How can a small protein hold on to a row of β-strands where aromatic rings lie among charged side chains? Rings favor nonpolar cover, charges need partners or water, and exposed backbone needs precisely aligned hydrogen bonds. This is the problem posed by a DUF922 domain-containing protein from an unclassified Pseudoalteromonas. All structures and outcomes here are computed predictions, not measurements.

Target: MRYLIFLLFSFSLHAQLVIDETTQNYAVSADAPDGLLHALDSASPVKRDNKVVHGYTYYDIRWQFWFDSKSRQCDINKVTTTLELEYTLPQLTDSTESVKKAWSQWFSFLAEHEHEHGRMIKAMAQRIDEQLEAIPELGSCRVIEQQAALIGNALKQELAQQLQAYDEQTNHGRTEKAWLVDHL

Starting binder, 65 residues: VYSSEGSIVLELSEEDYRRLKAEYDRLRGDPLLPIRMVGPPQPDRRGRLRYYAVVSPFNPDNIVD

Structure prediction before any mutation:
Amino acid sequence: MRYLIFLLFSFSLHAQLVIDETTQNYAVSADAPDGLLHALDSASPVKRDNKVVHGYTYYDIRWQFWFDSKSRQCDINKVTTTLELEYTLPQLTDSTESVKKAWSQWFSFLAEHEHEHGRMIKAMAQRIDEQLEAIPELGSCRVIEQQAALIGNALKQELAQQLQAYDEQTNHGRTEKAWLVDHL
Amino acid sequence: VYSSEGSIVLELSEEDYRRLKAEYDRLRGDPLLPIRMVGPPQPDRRGRLRYYAVVSPFNPDNIVD
């Protein structure tokens, strides 16, 4: 685990963007390369559009405005932007040498495709944090909340379009060698 | 505390935060877990630490592949 989380628990709490980035694995095994795709399809926790997804990225960008509890006006104390980022990737277990070889020729391309999602998401989370911090303190919580929602939701929509364009341009990573079927 | 649409911030005592953080670190990765983040302590304008967790539902539209 990186020290970033521990540093955020110290009294140097001027960090504005909080990122929680993790990887979740699911186990896959096969006796021969012929069965590997089926084993991968069977083990995967996610289907999209009636197709099994072998790797994916989950993200959740939120923001919080911290108010002085004694004020009737919106005395914003701090804005925090939080990003939950979770990769789900297969992990090979208990398999023959021929399966390990096929896996080793493919897996890093899948992981890199998902990590590119992560880089795009982290860049947008930083932009959201910067723009929300730039909102003028006008003394009305309603106005500030409305401006934050307009800015944050517009940037999240832009991120969704960027992620969609990347996946369309790469055919969900196929052009980047991220599809197991192309290595078998 | 105002949170972005679709989420709730649970403000916690320091004691409850420590217990929750320990359980969250042990259980994270479960997509059915309703707590999505146990955030770092946040100072108020007087420098006192406030403790929080972010609760939001899992949103399948936030999956990319």
């Amino acid at each position: 685990m990186r020290y970033l989380i521990f540093l955020l628990f110290s009294f140097s709490l001027h960090a504005q963007l909080v990122i929680d980035e993790t990887t979740q694995n699911y186990a896959v095994s096969a006796d021969a390369p012929d069965g590997l795709l089926h084993a991968l399809d069977s083990a995967s926790p996610v289907k999209r559009d009636n197709k099994v997804v072998h790797g994916y990225t989950y993200y959740d960008i939120r923001w919080q405005f911290w108010f002085d509890s004694k004020s009737r006006q919106c005395d914003i104390n701090k804005v925090t932007t939080t990003l939950e980022l979770e990769y789900t990737l297969p992990q090979l277990t208990d398999s023959t040498e021929s399966v390990k070889k096929a896996w080793s020729q493919w897996f890093s391309f899948l992981a890199e495709h998902e990590h590119e999602h992560g880089r795009m998401i982290k860049a947008m989370a930083q932009r959201i944090d910067e723009q929300l911090e730039a909102i003028p303190e006008l003394g009305s919580c309603r106005v500030i909340e409305q401006q934050a929602a307009l800015i944050g939701n517009a940037l999240k929509q832009e991120l969704a379009q960027q992620l969609q364009a990347y996946d369309e341009q790469t055919n969900h990573g196929r052009t980047e060698k991220a599809w197991l079927v192309d290595h078998l | 505390v105002y949170s972005s649409e679709g989420s709730i911030v649970l403000e916690l005592s320091e004691e409850d935060y420590r217990r929750l953080k320990a359980e969250y670190d042990r259980l994270r990765g479960d997509p059915l877990l309703p707590i999505r983040m146990v955030g770092p302590p946040q100072p108020d304008r007087r420098g006192r630490l406030r403790y929080y967790a972010v609760v939001s539902p899992f949103n399948p539209d936030n999956i990319v592949d």

Each trial alters the best binder so far, the incumbent.

## Trial 1: Position 7

Problem: Binder Ser7 rests against target Arg62. What does S7D do?

Solution: It is predicted to diminish binding. Despite the opposite charges, no reliable binding pose emerges, leaving the cause unclear.

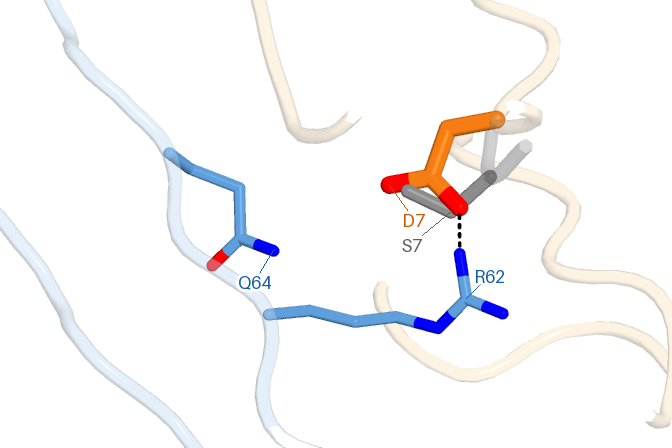
S7D near target Arg62 and Gln64, with the old side chain gray, the new one orange and target residues blue. These views use one predicted model apiece and draw its polar contacts as dashes; a bond that most other predictions lack is treated as absent in the text.

## Trial 2: Positions 41, 50 and 58

Problem: Binder Pro41 has no lasting contact, while Arg50 touches target Trp66 and Phe58 touches target Tyr58. How does P41R+R50K+F58E fare?

Solution: It ranks far worse and cannot be placed with confidence. Losing the ring at 58 may matter, but the changes are not separable.

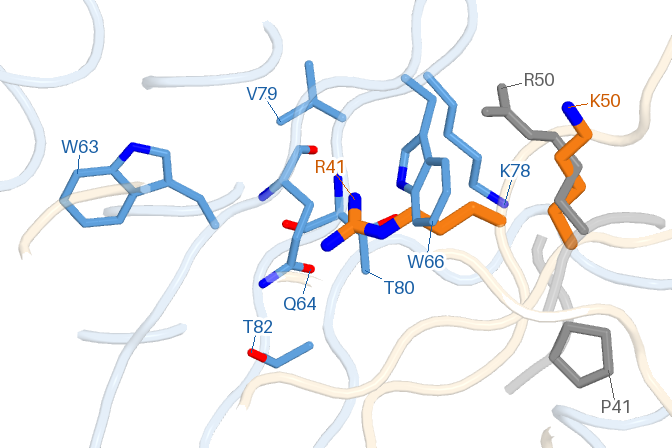
P41R and R50K laid onto the earlier pose, near target Trp66, Lys78 and Thr80.

## Trial 3: Position 63

Problem: Binder Ile63 lies against target Tyr56, its backbone hydrogen-bonded to target Arg48. What follows from I63K?

Solution: The variant is a far poorer predicted binder, with an uncertain pose. Lysine plausibly covers the ring less well and is repelled by the arginine.

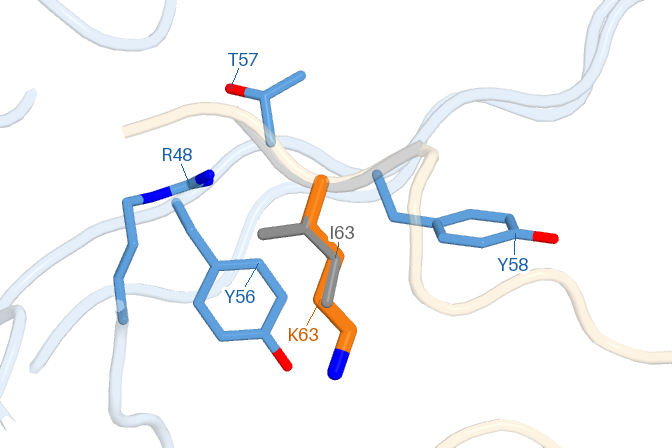
I63K near target Arg48 and Tyr56.

## Trial 4: Position 17

Problem: Tyr17, in the binder's helix, makes no steady target contact. Does Y17I matter?

Solution: It is predicted to be very harmful, and no dependable pose remains. Contacts offer no explanation; perhaps the tyrosine supports the binder's fold.

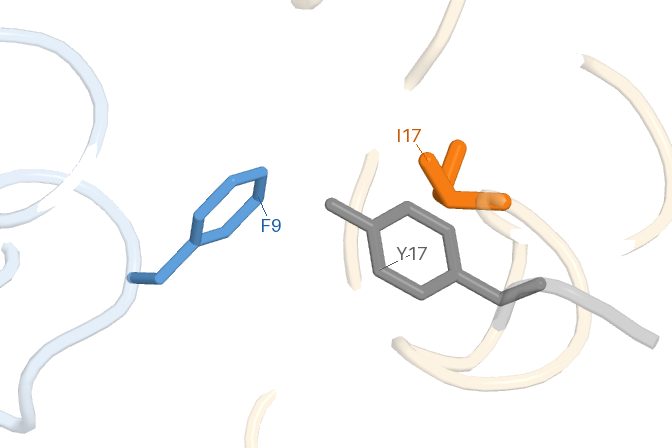
Y17I laid onto the earlier pose, with target Phe9.

## Trial 5: Position 56

Problem: Ser56, on the binder's third strand, hydrogen-bonds to target Asp60. What does S56W bring?

Solution: It ranks about the same, so serine stays. Tryptophan keeps that bond and lies against target Asp60 and Arg62, but contacts lost elsewhere may offset the gain.

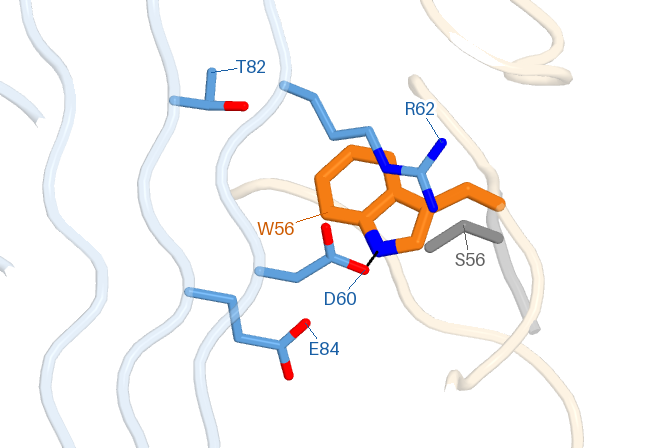
S56W near target Asp60, Arg62 and Glu84.

## Trial 6: Position 56 again

Problem: S56G removes the side chain that bonds to target Asp60. What happens?

Solution: It is predicted to boost binding greatly and becomes the incumbent. Gly56 has no steady contact, but binder Ser7, Arg36 and Pro57 form new interactions with target Arg62. A local rearrangement may help; simple crowding is unlikely, since tryptophan fits.

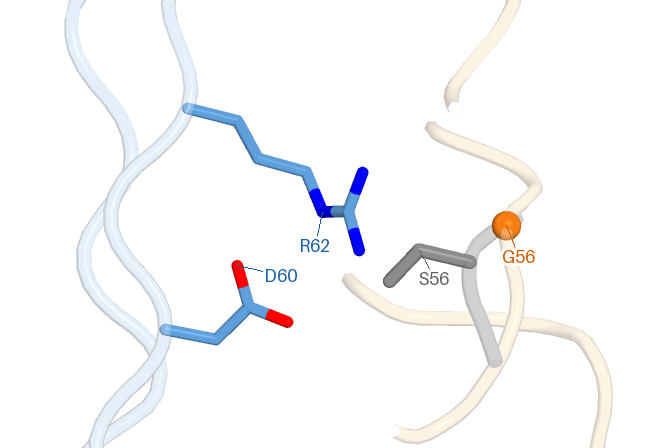
S56G near target Asp60 and Arg62.

## Trial 7: Position 2

Problem: Binder Tyr2 pairs its backbone with target Phe65 and leans on target Phe67 and Glu145. How does Y2R compare?

Solution: It ranks far worse. Arginine touches both side chains and forms a salt bridge with Glu145, but the backbone bond disappears, a possible source of the penalty.

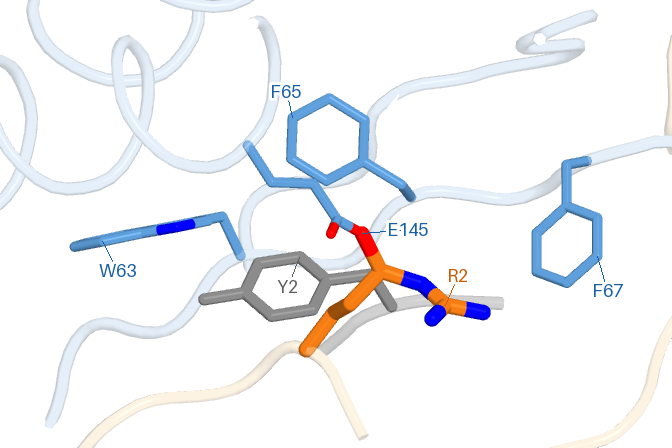
Y2R near target Phe65, Phe67 and Glu145.

## Trial 8: Position 2 again

Problem: What if Y2K replaces that same tyrosine beside target Phe65, Phe67 and Glu145?

Solution: This is a much poorer predicted binder. Lys2 holds no steady contact, and binder Ser4 loses its bonds to target Trp63, suggesting that the whole segment loosens.

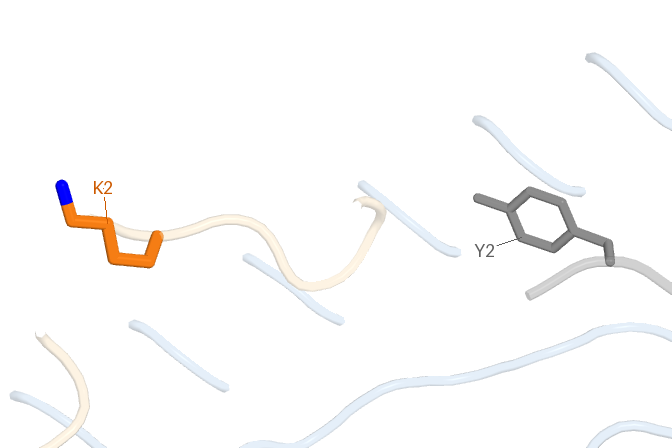
Y2K, with the old binder laid onto the new pose and no target residue close enough to draw.

## Trial 9: Position 9

Problem: Val9, on the binder's first strand, contacts target Gln64. What is the effect of V9A?

Solution: The change is predicted to be harmful. Alanine only grazes Gln64, probably being too short to fill the space.

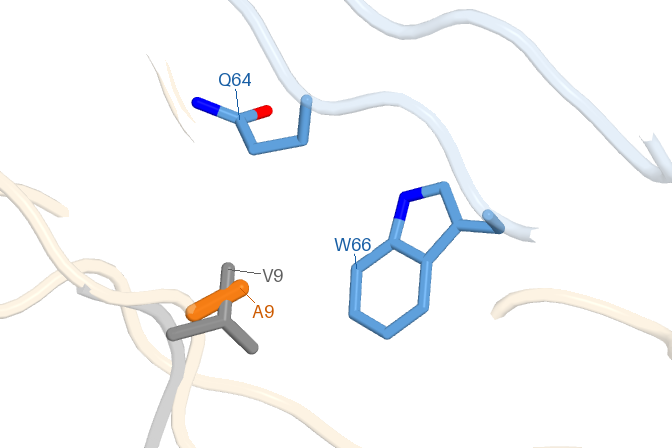
V9A near target Gln64 and Trp66.

## Trial 10: Positions 2, 3 and 59

Problem: Binder Tyr2 pairs with target Phe65, Ser3 brushes target Trp63 and Gln64, and the Asn59 backbone bonds to target Tyr58. Where does Y2R+S3A+N59D land?

Solution: It ranks far worse, without a trustworthy pose. Y2R alone does similar damage, so little can be said of the other two.

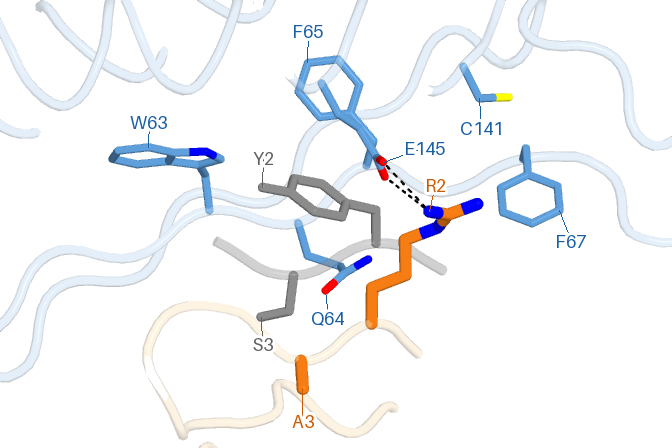
Y2R and S3A near target Trp63, Phe65 and Glu145.

## Trial 11: Positions 2, 39 and 56

Problem: Binder Tyr2 still pairs with target Phe65, while Gly39 and Gly56 lack steady contacts. What of Y2R+G39F+G56Y?

Solution: The trio is predicted to boost binding, and all three enter the incumbent. Arg2 now keeps the backbone bond alongside its salt bridge to target Glu145. Tyr56 lies across target Asp60 and Arg62 and hydrogen-bonds to Glu84, while Phe39 finds no steady partner. This trial alone cannot divide the credit.

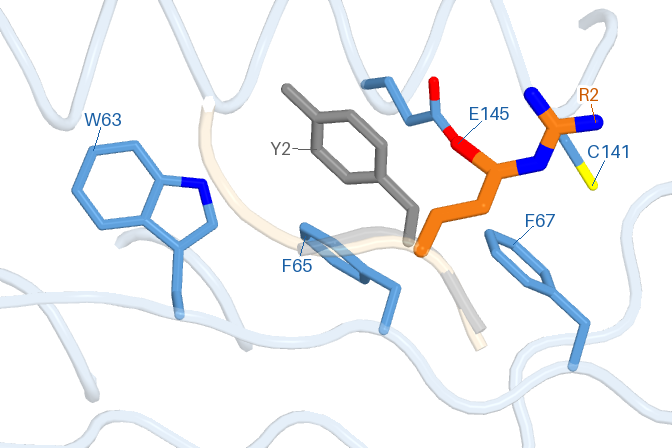
Y2R near target Phe65, Phe67, Cys141 and Glu145.

## Trial 12: Position 56 revisited

Problem: Binder Tyr56 touches target Asp60, Arg62 and Glu84. What does Y56G reveal?

Solution: It ranks worse, so tyrosine stays. Its contacts vanish, as do bonds from binder Tyr24 and Arg28 to target Glu84. Tyrosine thus contributes in this background, probably by covering Arg62 while its hydroxyl reaches Glu84.

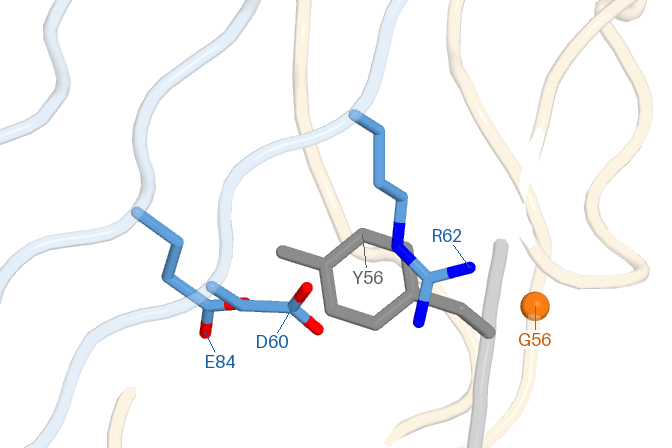
Y56G near target Asp60, Arg62 and Glu84.

## Trial 13: Positions 1, 5 and 52

Problem: Binder Val1 and Tyr52 touch target Trp66, and the Glu5 backbone bonds to target Arg62. How does V1Y+E5D+Y52F perform?

Solution: The set is predicted to diminish binding. Both rings reach Trp66 and Asp5 gains a salt bridge with Arg62, yet binder Ser4 loses its backbone pairing with target Trp63. That loss may be responsible, though no single change can be blamed.

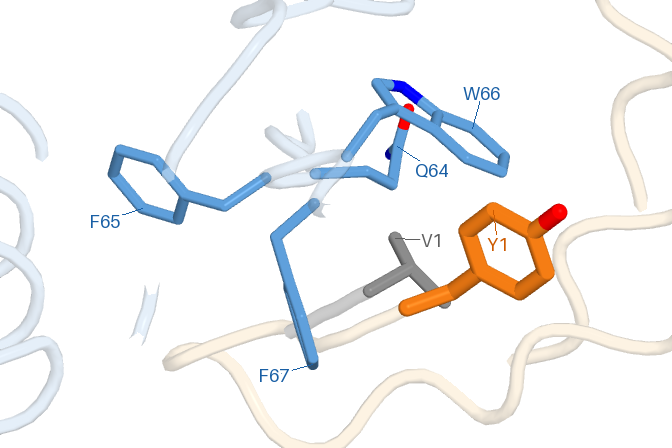
V1Y near target Gln64 and Trp66.

## Trial 14: Position 40

Problem: Pro40, on the binder's second strand, sits against target Val18 and Thr82. What comes of P40F?

Solution: It gives a better predicted binder and is carried forward. Phenylalanine keeps both contacts and adds target Trp66 and Thr80, likely covering more of this largely nonpolar patch.

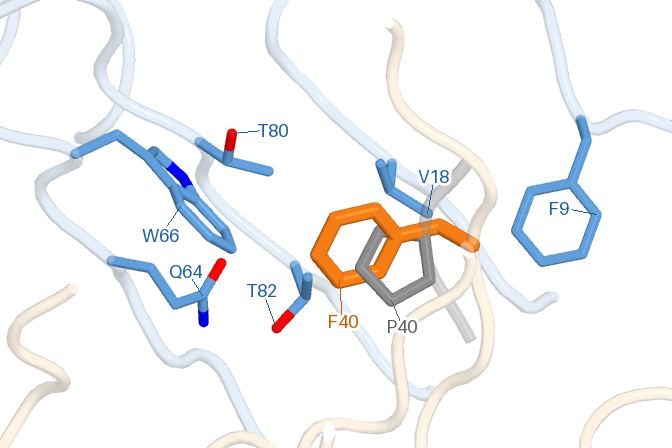
P40F near target Val18, Trp66, Thr80 and Thr82.

## Trial 15: Position 42

Problem: Binder Gln42 touches target Trp66 and Lys78 and hydrogen-bonds to Thr80. What does Q42S do?

Solution: It is predicted to be harmless but brings no gain, so glutamine remains. Serine bonds to target Gln16 and Lys78, apparently an even trade.

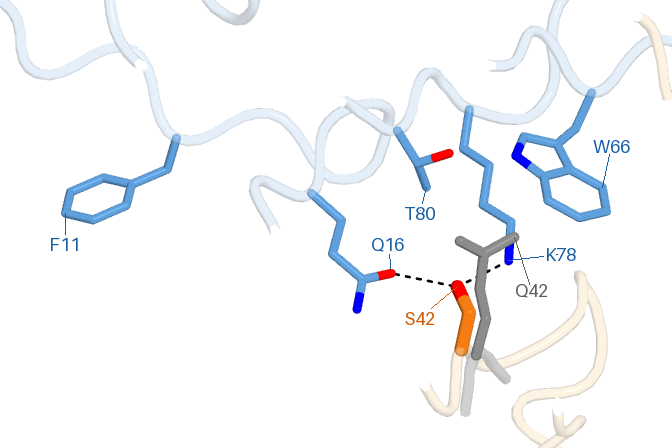
Q42S near target Gln16, Lys78 and Thr80.

## Trial 16: Position 52

Problem: Binder Tyr52 rests on target Trp66. How does Y52W rank?

Solution: It comes out about level, and the incumbent stands. Tryptophan meets the same partner, so its larger ring seems to add nothing.

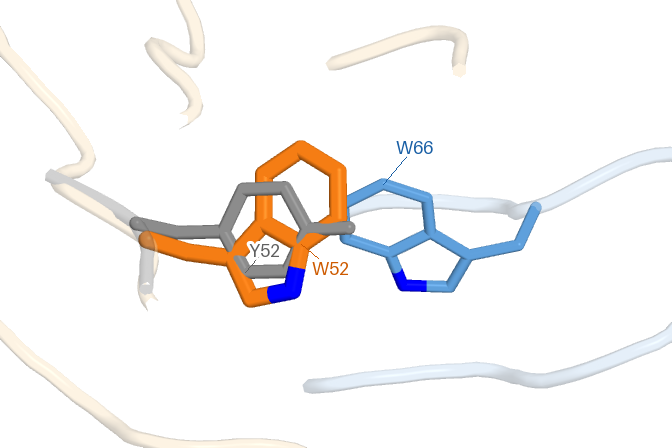
Y52W beside target Trp66.

## What the target wants

The best design, from trial 14, carries Y2R+G39F+P40F+S56Y and ranks far better than the start, with a confidently predicted interface.

Final binder: VRSSEGSIVLELSEEDYRRLKAEYDRLRGDPLLPIRMVFFPQPDRRGRLRYYAVVYPFNPDNIVD

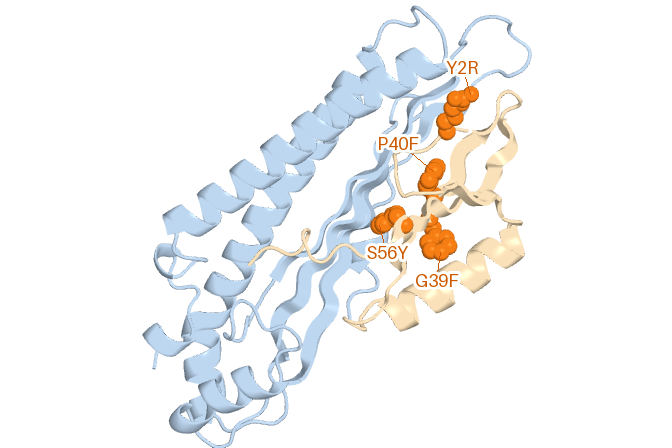
The final complex, target pale blue and binder pale orange, with side chains that differ from the start as orange spheres.

The predictions favor backbone pairing at both ends of the binder: positions 2 and 4 with target Phe65 and Trp63, and positions 62 and 64 with target Tyr59 and Thr57. Between them, they favor phenylalanine at binder 40, over target Val18 and Trp66, and tyrosine or tryptophan at 52. At binder 56, glycine outranks serine, and tyrosine outranks glycine once Arg2 and Phe39 are present. Binder Arg28 and Arg36 meet target Glu84 and Glu86, though neither arginine is changed in any trial. Binder 42 accepts either polar side chain tried.

The predictions argue against shrinking binder Val9, replacing Tyr17 with isoleucine, or placing aspartate at 7 or lysine at 2 or 63. Arginine at 2 is favored only in combination. Here, a new salt bridge does not appear to repay a lost backbone bond.